# Fitting a minibinder to an arginine-rich face of a DUF4158 protein

A surface crowded with arginine and lysine is awkward to bind. These side chains are long, flexible, positively charged and comfortable in water, so a partner has to pay both for holding them still and for displacing their solvent. That was the problem facing this 79-residue minibinder against a DUF4158 domain-containing protein from Alphaproteobacteria. Every structure and binding outcome here was computed, not measured.

Target sequence: MDGRISAEDLAGAWSLSFSDIEFVSTKPLVARVGIAVQLKFFAAHGFFAEAADGVPDDAIGYVVEQLGGGDLAGYDFAGRSGRRHRSEILRYLGFRRIKPADREALAAWISAELCPSGMMVGAMIDRVFLWCRDGKIFAQSRKELERLSRSERQRFLDVYLGRVVDRLHPEA

Starting binder: PTKEEVKEFAEELLEVALEEVKEDKDFDYSDDGIVMVPFEYWEEKLGIDPIEEWNKYSDDNEDYLLKLLKEGIEEYLNQ

Here is the predicted structure of the unmutated complex.
């Protein structure tokens, strides 16, 4: 069960398109599996994997099969090569940096779509990364997204509590 | 590229980055954020592949480029 993914989930998240294979094939052979894994991981999550242990084994195997060989051993997730690959992936996918207007739209979305569910901030952050991904926005700072989410959640709760107090203390 | 050319490249990118910082006090100048600075500007204005241009200068100079850009942005933010 651990590290296992259904055939539908593998195909849905870890299939390399013809364009993906062309992109990856321009890169050094030893790095292709790592680049392809990071490409699909980012496309699915809106952030990059920090290490191999964050990637399901079945997904690694499926990527290796599609590339016709290789492995993830010794891939430089945290170093200079890994940083260069992340840049190249972002450019390939057409992502841009987050800007003030994006943060305003995100805050409005959090207030309208997430806060009413009573969702914990930790779960909200996963949803925020997907929102950014869907908008092709690279949301670099997890700490800033957490701060924004907490702020919007608190504002939502304050409005709710204000309505409850008003119902208990009507002034006439 | 010579050290002088690398420095000129970094100064040009810093000018572009500082225009962004003027509009965004929460600008992300982490290493990954900095390398994205030229994407829209260089591609739109000059028709240059911004990744290829970055790689041309950064191959042997990345730590130096990142340091110059980060320090320039931090200096601006602290004035």

Each mutant was built from and compared with the running best, initially the starting binder. Replacements were always in the binder and were carried forward only where stated.

## E23S and E40L

The binder was altered by E23S and E40L. Glu23, in helix 1, had only grazed target Pro100, while Glu40, in helix 2, had a salt bridge to target Lys99. The predicted grip was greatly loosened, and no reliable bound arrangement emerged. Losing the salt bridge was a plausible cause, although the two replacements were not separated.

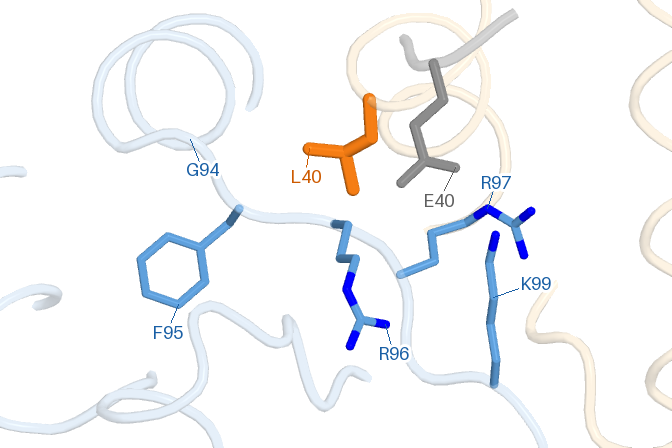
E40L laid onto the earlier pose, with the old side chain gray, the new one orange, and target Phe95, Arg96, Arg97 and Lys99 blue. Each close-up shows one of several predicted models, with close polar atoms joined by dashes; the discussion ignores those that don't recur across predictions.

## F27R and D59R

F27R replaced a loop residue resting against target Arg97. D59R replaced a helix 4 aspartate with a salt bridge to target Arg84 and a backbone hydrogen bond to Arg80. Afterward, predicted affinity was far lower. The binder could not be placed with confidence, probably because the basic surface repelled the added arginines.

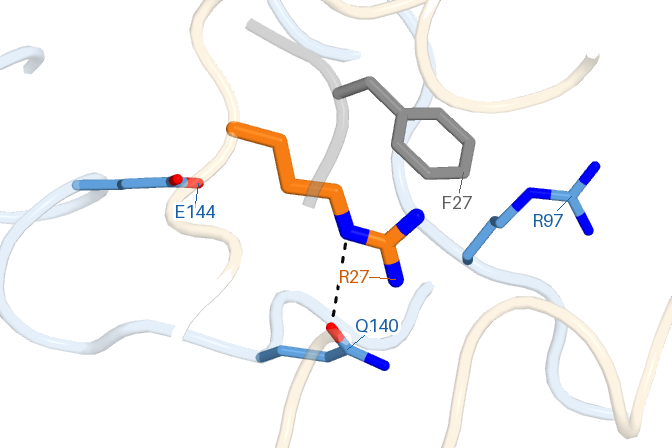
F27R with target Arg97, Gln140 and Glu144.

## D28T and E62R

Loop residue Asp28 lay against target Gln140, and Glu62, in helix 4, paired with target Arg80 and Arg83. In predicted binding, the D28T/E62R mutant was severely impaired. It gave no dependable complex, and placing a positive charge beside target arginines was the obvious suspect.

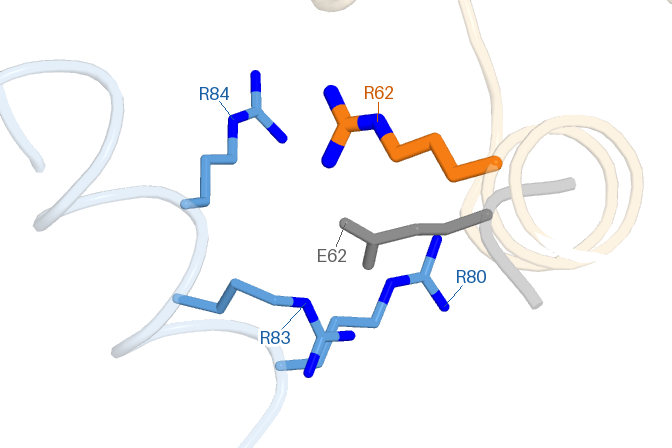
E62R overlaid on the earlier pose, with target Arg80, Arg83 and Arg84.

## D26E and D59I

Loop residue Asp26 made a backbone hydrogen bond to target Arg103 and sat near the like-charged target Glu144, while Asp59 held target Arg80 and Arg84. As a variant of the running best, D26E/D59I was a weaker predicted binder.

Glu26 kept the backbone bond and added one to target Gln140. Ile59, however, found no lasting partner, and binder Asn55 lost its hydrogen bond to target Arg84. The losses around Arg84 probably outweighed any gain in the loop.

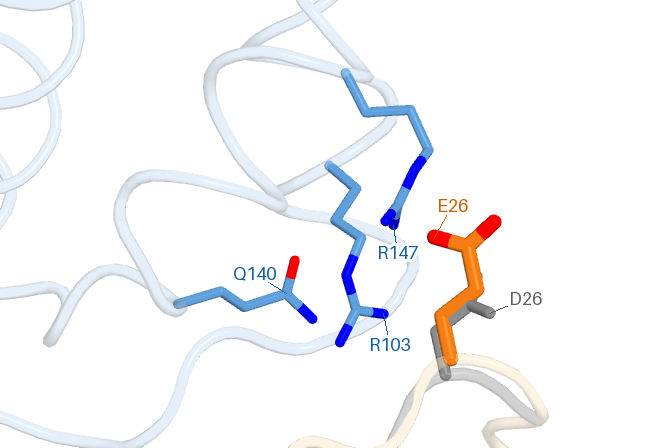
D26E with target Arg103, Gln140 and Arg147.

## F27E and I51V

F27E removed the ring lying on target Arg97, and I51V shortened a helix 3 side chain touching target Ser87 and Arg91. The modelled grip was thereby much loosened, leaving the binder's position uncertain. Extra negative charge apparently could not make up for lost nonpolar surface.

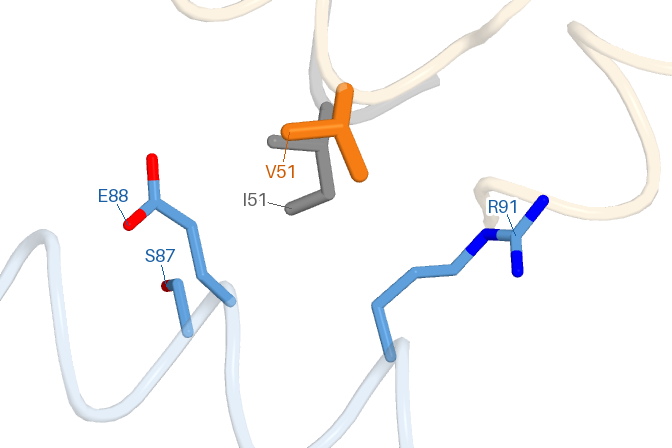
I51V overlaid on the earlier pose, with target Ser87, Glu88 and Arg91.

## D28H and D60E

Asp28 contacted target Gln140, while Asp60, in helix 4, only brushed target Arg80. After D28H and D60E, computed affinity was much lower. No trustworthy pose remained to explain why, though the loop may have depended on aspartate's charge or shape.

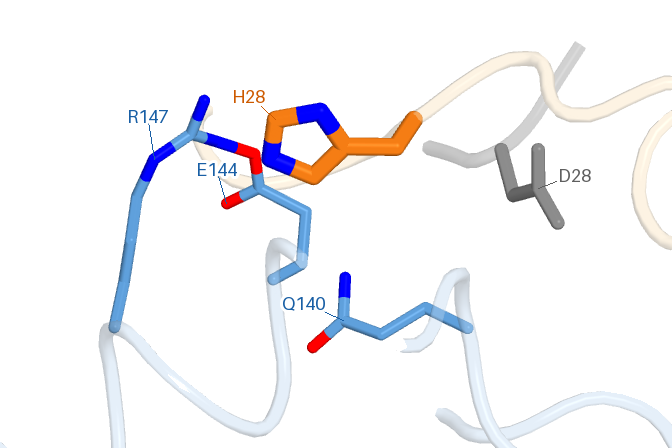
D28H with target Gln140, Glu144 and Arg147.

## F39I and D59A

Phe39, in helix 2, leaned on target Arg91, and Asp59 paired with target Arg84. Binding-wise, the F39I/D59A mutant was predicted to be badly impaired, with no settled docking. An aromatic face and a carboxylate are both good partners for arginine, so either loss could have mattered.

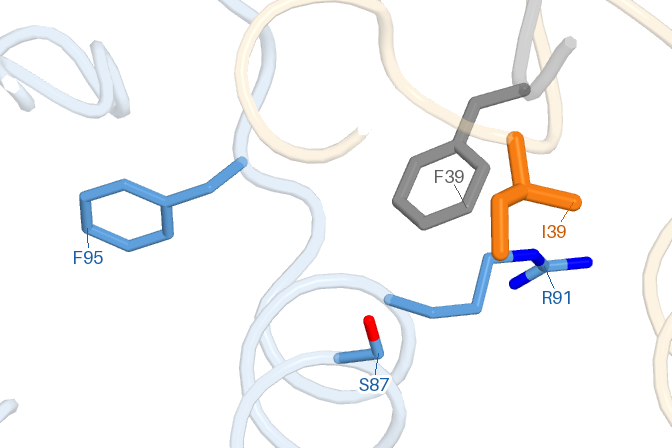
F39I overlaid on the earlier pose, with target Ser87, Arg91 and Phe95.

## G33I

Gly33, in helix 2, made only glancing contact with target Arg97. As a variant of the running best, G33I was a far weaker predicted binder. Its placement was unreliable, perhaps because the surrounding interface, as it stood, could not accommodate a branched side chain.

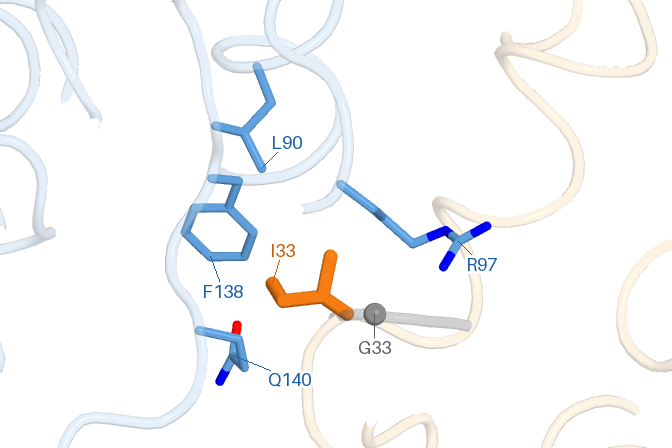
G33I overlaid on the earlier pose, with target Leu90, Arg97 and Phe138.

## D24G and D32E

The binder was altered by D24G and D32E. Loop residue Asp24 had touched target Pro100 and paired with Arg103; Asp32, in helix 2, had touched target Phe138 and paired with Arg86. The predicted grip was sharply loosened, and no convincing complex formed. Glycine removed a carboxylate outright, while the longer glutamate may have misplaced another.

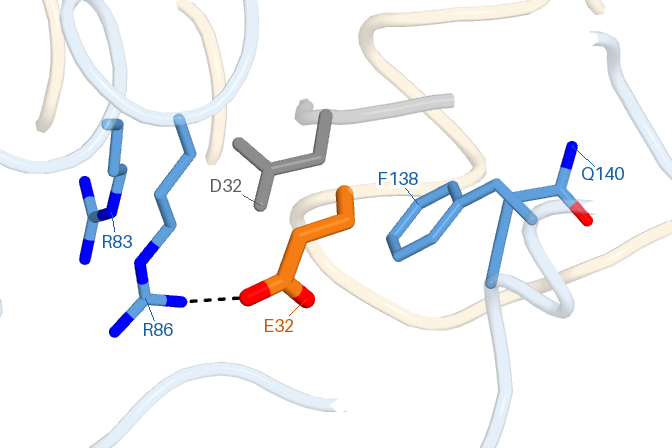
D32E with target Arg83, Arg86 and Phe138.

## D28A and D60E

D28A trimmed the side chain beside target Gln140, and D60E lengthened the one skimming target Arg80. After these replacements, expected affinity was far lower and the pose unresolved. Every mutant lacking Asp28 had fared badly, suggesting that it mattered, but each had carried a second replacement.

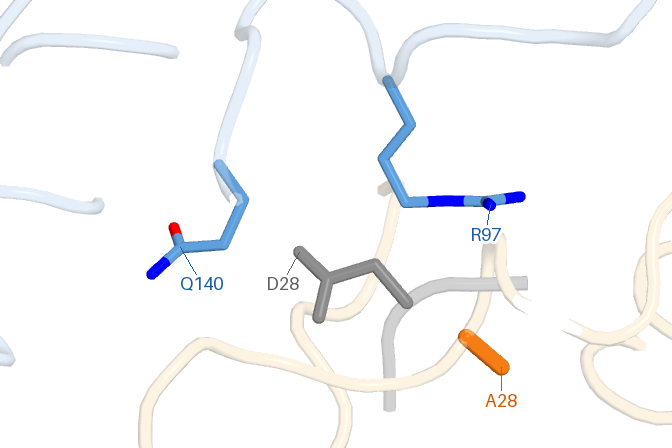
D28A overlaid on the earlier pose, with target Arg97 and Gln140.

## D26N and S58V

Loop residues Asp26 and Ser58 made backbone hydrogen bonds to target Arg103 and Arg80, respectively. In modelled binding, the D26N/S58V mutant was heavily impaired and had no clear pose. Backbone bonds can survive a side-chain swap, so the contacts did not explain this; altered loop geometry was one possibility.

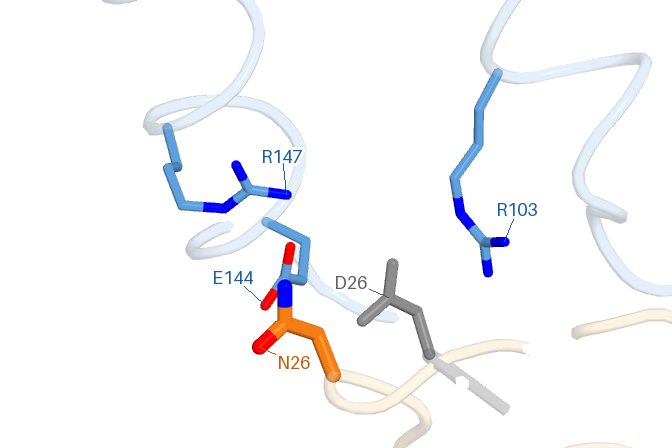
D26N overlaid on the earlier pose, with target Arg103, Glu144 and Arg147.

## D31T and P50A

Asp31, in helix 2, formed a salt bridge with target Arg83, and Pro50, in helix 3, sat against target Arg91. Relative to the running best, D31T/P50A was a much weaker predicted binder. Its bound position was uncertain, possibly through loss of the ion pair, proline's rigid packing surface, or both.

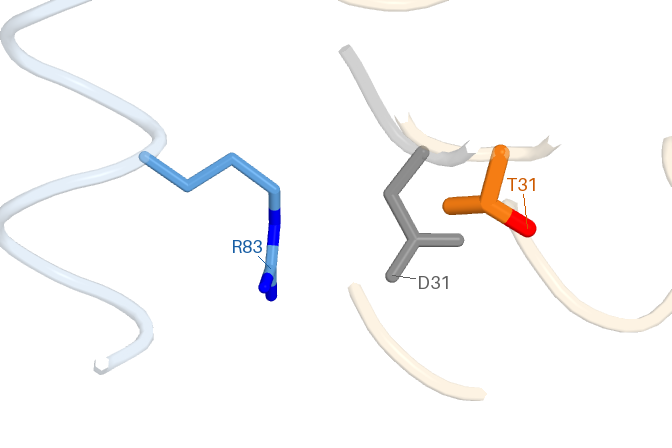
D31T overlaid on the earlier pose, with target Arg83.

## G33I and V35I

Helix 2 was altered by G33I and V35I, at positions that had scarcely reached target Arg97 and Ser87, respectively. The predicted grip was thereby tightened, and this mutant became the running best.

Ile33 nestled against target Arg97 and Phe138, and Ile35 against Ser87. Binder Glu40 gained packing and a salt bridge with target Arg97, and Asp28 gained a hydrogen bond to the backbone of target Ser141. In exchange, binder Asp31, Phe39 and Ile51 lost packing against target Arg83, Arg91 and Ser87, respectively.

Since G33I alone had been so damaging, its effect depended on position 35. Ile35 may have reseated the helix enough to make room for Ile33, although V35I was never tried alone.

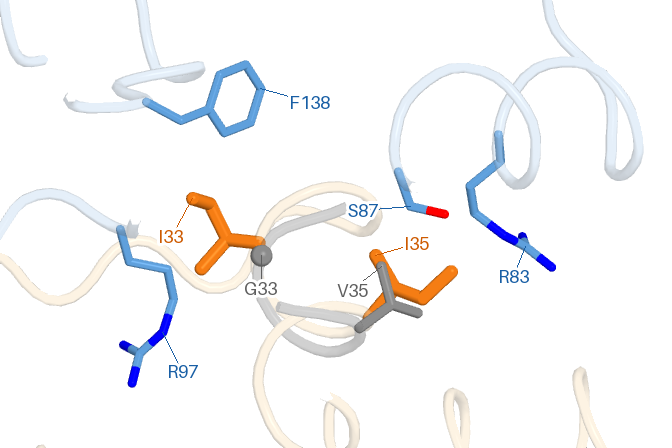
G33I and V35I with target Arg83, Ser87, Arg97 and Phe138.

## I51V and D63P

Ile51 rested on target Arg91, and Asp63, in helix 4, bridged target Arg80 and Arg83. After I51V and D63P, predicted affinity was far lower, with no credible docking. Proline removed the charge and may have distorted the helix, though I51V, present in an earlier large loss, could also have contributed.

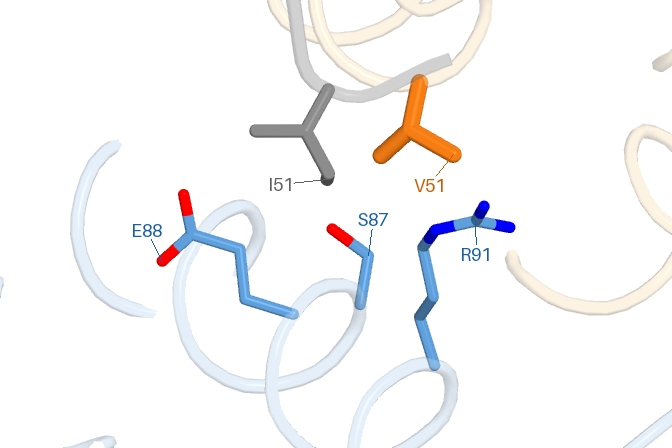
I51V overlaid on the earlier pose, with target Ser87, Glu88 and Arg91.

## E20R and D26E

Glu20, in helix 1, paired with target Arg97 and Lys99. Asp26 lay against target Arg103, with a backbone hydrogen bond to it, near target Glu144. Binding-wise, the E20R/D26E mutant was computed to be greatly impaired.

The binder shifted, leaving Arg20 without a stable partner and Glu26 paired with target Arg147. The bond to target Ser141 disappeared, as did Glu40's packing against target Arg97 and binder Asp49's salt bridge to target Arg91. The charge reversal seemed the likelier cause, but Glu26 may also have pulled the loop aside.

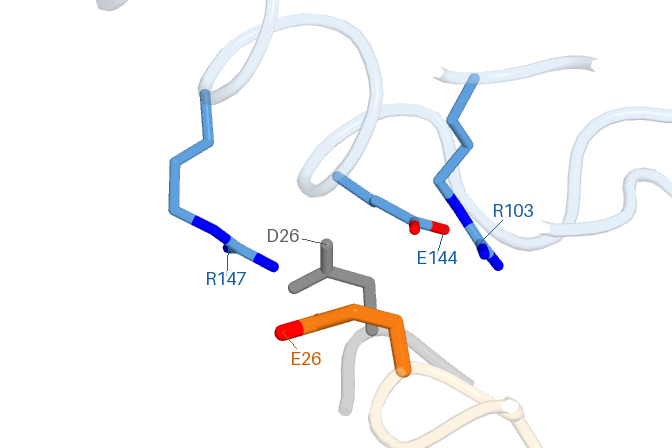
D26E with target Arg103, Glu144 and Arg147.

## E62I

By this point, Glu62 formed salt bridges with target Arg80 and Arg84. As a variant of the running best, E62I was a stronger predicted binder, and it was carried forward.

Ile62 lay against target Arg84. Binder Ile35 and Phe39 gained packing with target Arg83 and Arg91, respectively, and binder Trp54 made a backbone hydrogen bond to target Arg84. Binder Asp28, Asn55 and Asp49 lost their respective polar links to target Ser141, Arg84 and Arg91.

Arginine has a hydrocarbon stem as well as a charged tip. With binder Asp59 and Asp63 already supplying negative charge nearby, nonpolar contact was probably worth more here than another carboxylate.

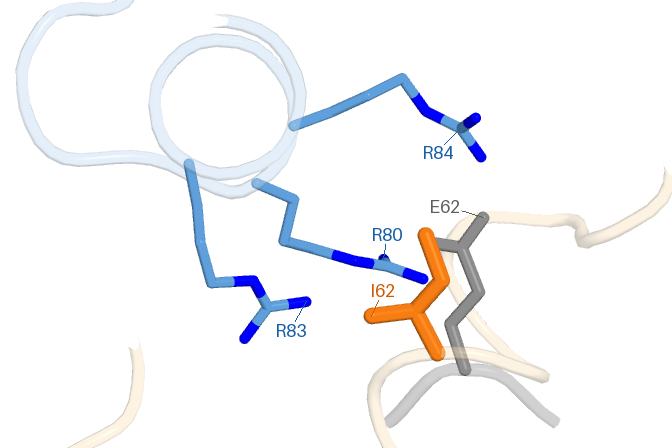
E62I with target Arg80, Arg83 and Arg84.

## P38V and N55R

The binder was altered by P38V and N55R. Pro38, in helix 2, had no persistent target contact, and Asn55, in helix 3, only grazed target Arg84 and Glu88. The predicted grip was tightened, and both replacements joined the running best.

Val38 also stayed clear of the target, while Arg55 sat near the like-charged target Lys27. Binder Val37 gained packing against target Arg97, but Glu20 lost its bridge to target Lys99 and Ile35 its packing with target Ser87. These contacts did not readily explain the gain. Removing proline may have regularized helix 2, but neither replacement was tested alone.

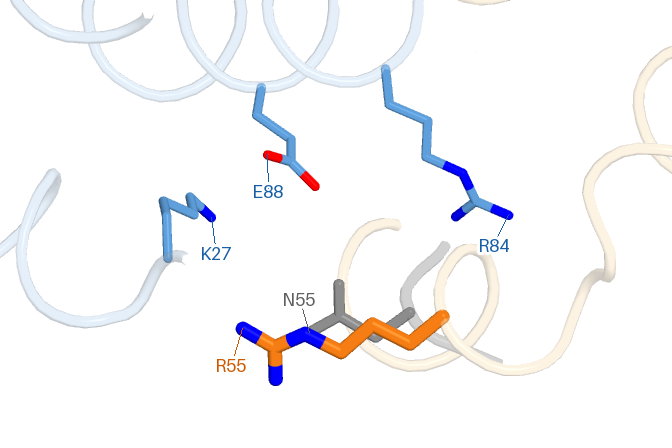
N55R with target Lys27, Arg84 and Glu88.

## D26Y and E44Q

Asp26 now made a backbone hydrogen bond to target Gln140, and Glu44, in helix 2, had no regular target partner. After D26Y and E44Q, predicted affinity was about the same, so neither was kept. Tyr26 retained the backbone bond and touched target Arg103, Glu144 and Arg147, but this extra surface was perhaps too exposed to add much.

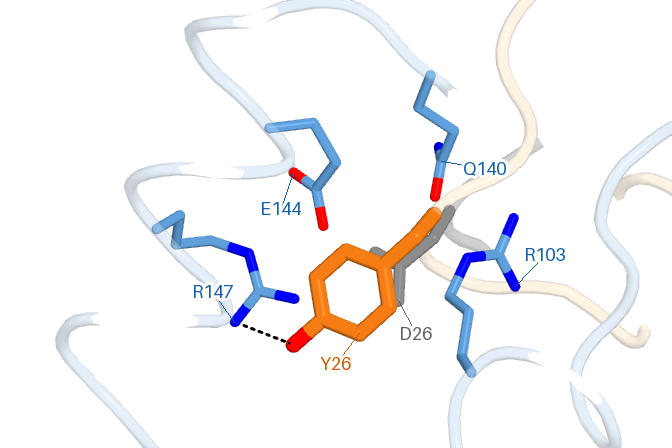
D26Y with target Arg103, Gln140, Glu144 and Arg147.

## The resulting design and what the target favored

The overall best carried G33I, V35I, P38V, N55R and E62I. It was predicted to bind far better than the starting binder, with a confidently modelled interface.

Final binder: PTKEEVKEFAEELLEVALEEVKEDKDFDYSDDIIIMVVFEYWEEKLGIDPIEEWRKYSDDNIDYLLKLLKEGIEEYLNQ

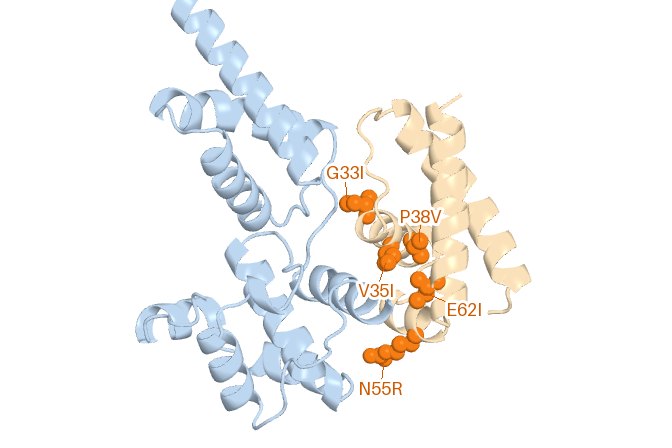
The whole final complex, with the target pale blue, the binder pale orange and side chains that differ from the start as orange spheres.

The predictions favored carboxylates spread across the target's arginines. Binder Glu20 and Glu40 paired with target Arg97, Asp24 with Arg103, Asp31 with Arg83, Asp32 with Arg86, and Glu43 with Arg91. In helix 4, Asp59, Asp60 and Asp63 served the target's Arg80, Arg83 and Arg84 cluster.

Between those charges, they favored nonpolar side chains. Binder Ile33, Met36 and Val37 together covered the target patch around Leu90, Arg97 and Phe138. Binder Phe39, Pro50 and Ile51 gathered around target Arg91, while Ile35 and Ile62 met target Arg83 and Arg84. Isoleucine at 33 was favored only alongside isoleucine at 35.

The predictions disfavored mutants that put arginine at binder positions 20, 27, 59 or 62, replaced Asp28 or Asp59, trimmed the packing around target Arg91, or put proline at 63, though all of that evidence came from paired replacements. Charge alone was an incomplete guide, since Arg55 was tolerated and Ile62 outperformed a salt-bridging glutamate. The favored binder offered the target's arginines both acidic partners and nonpolar surface to lie against.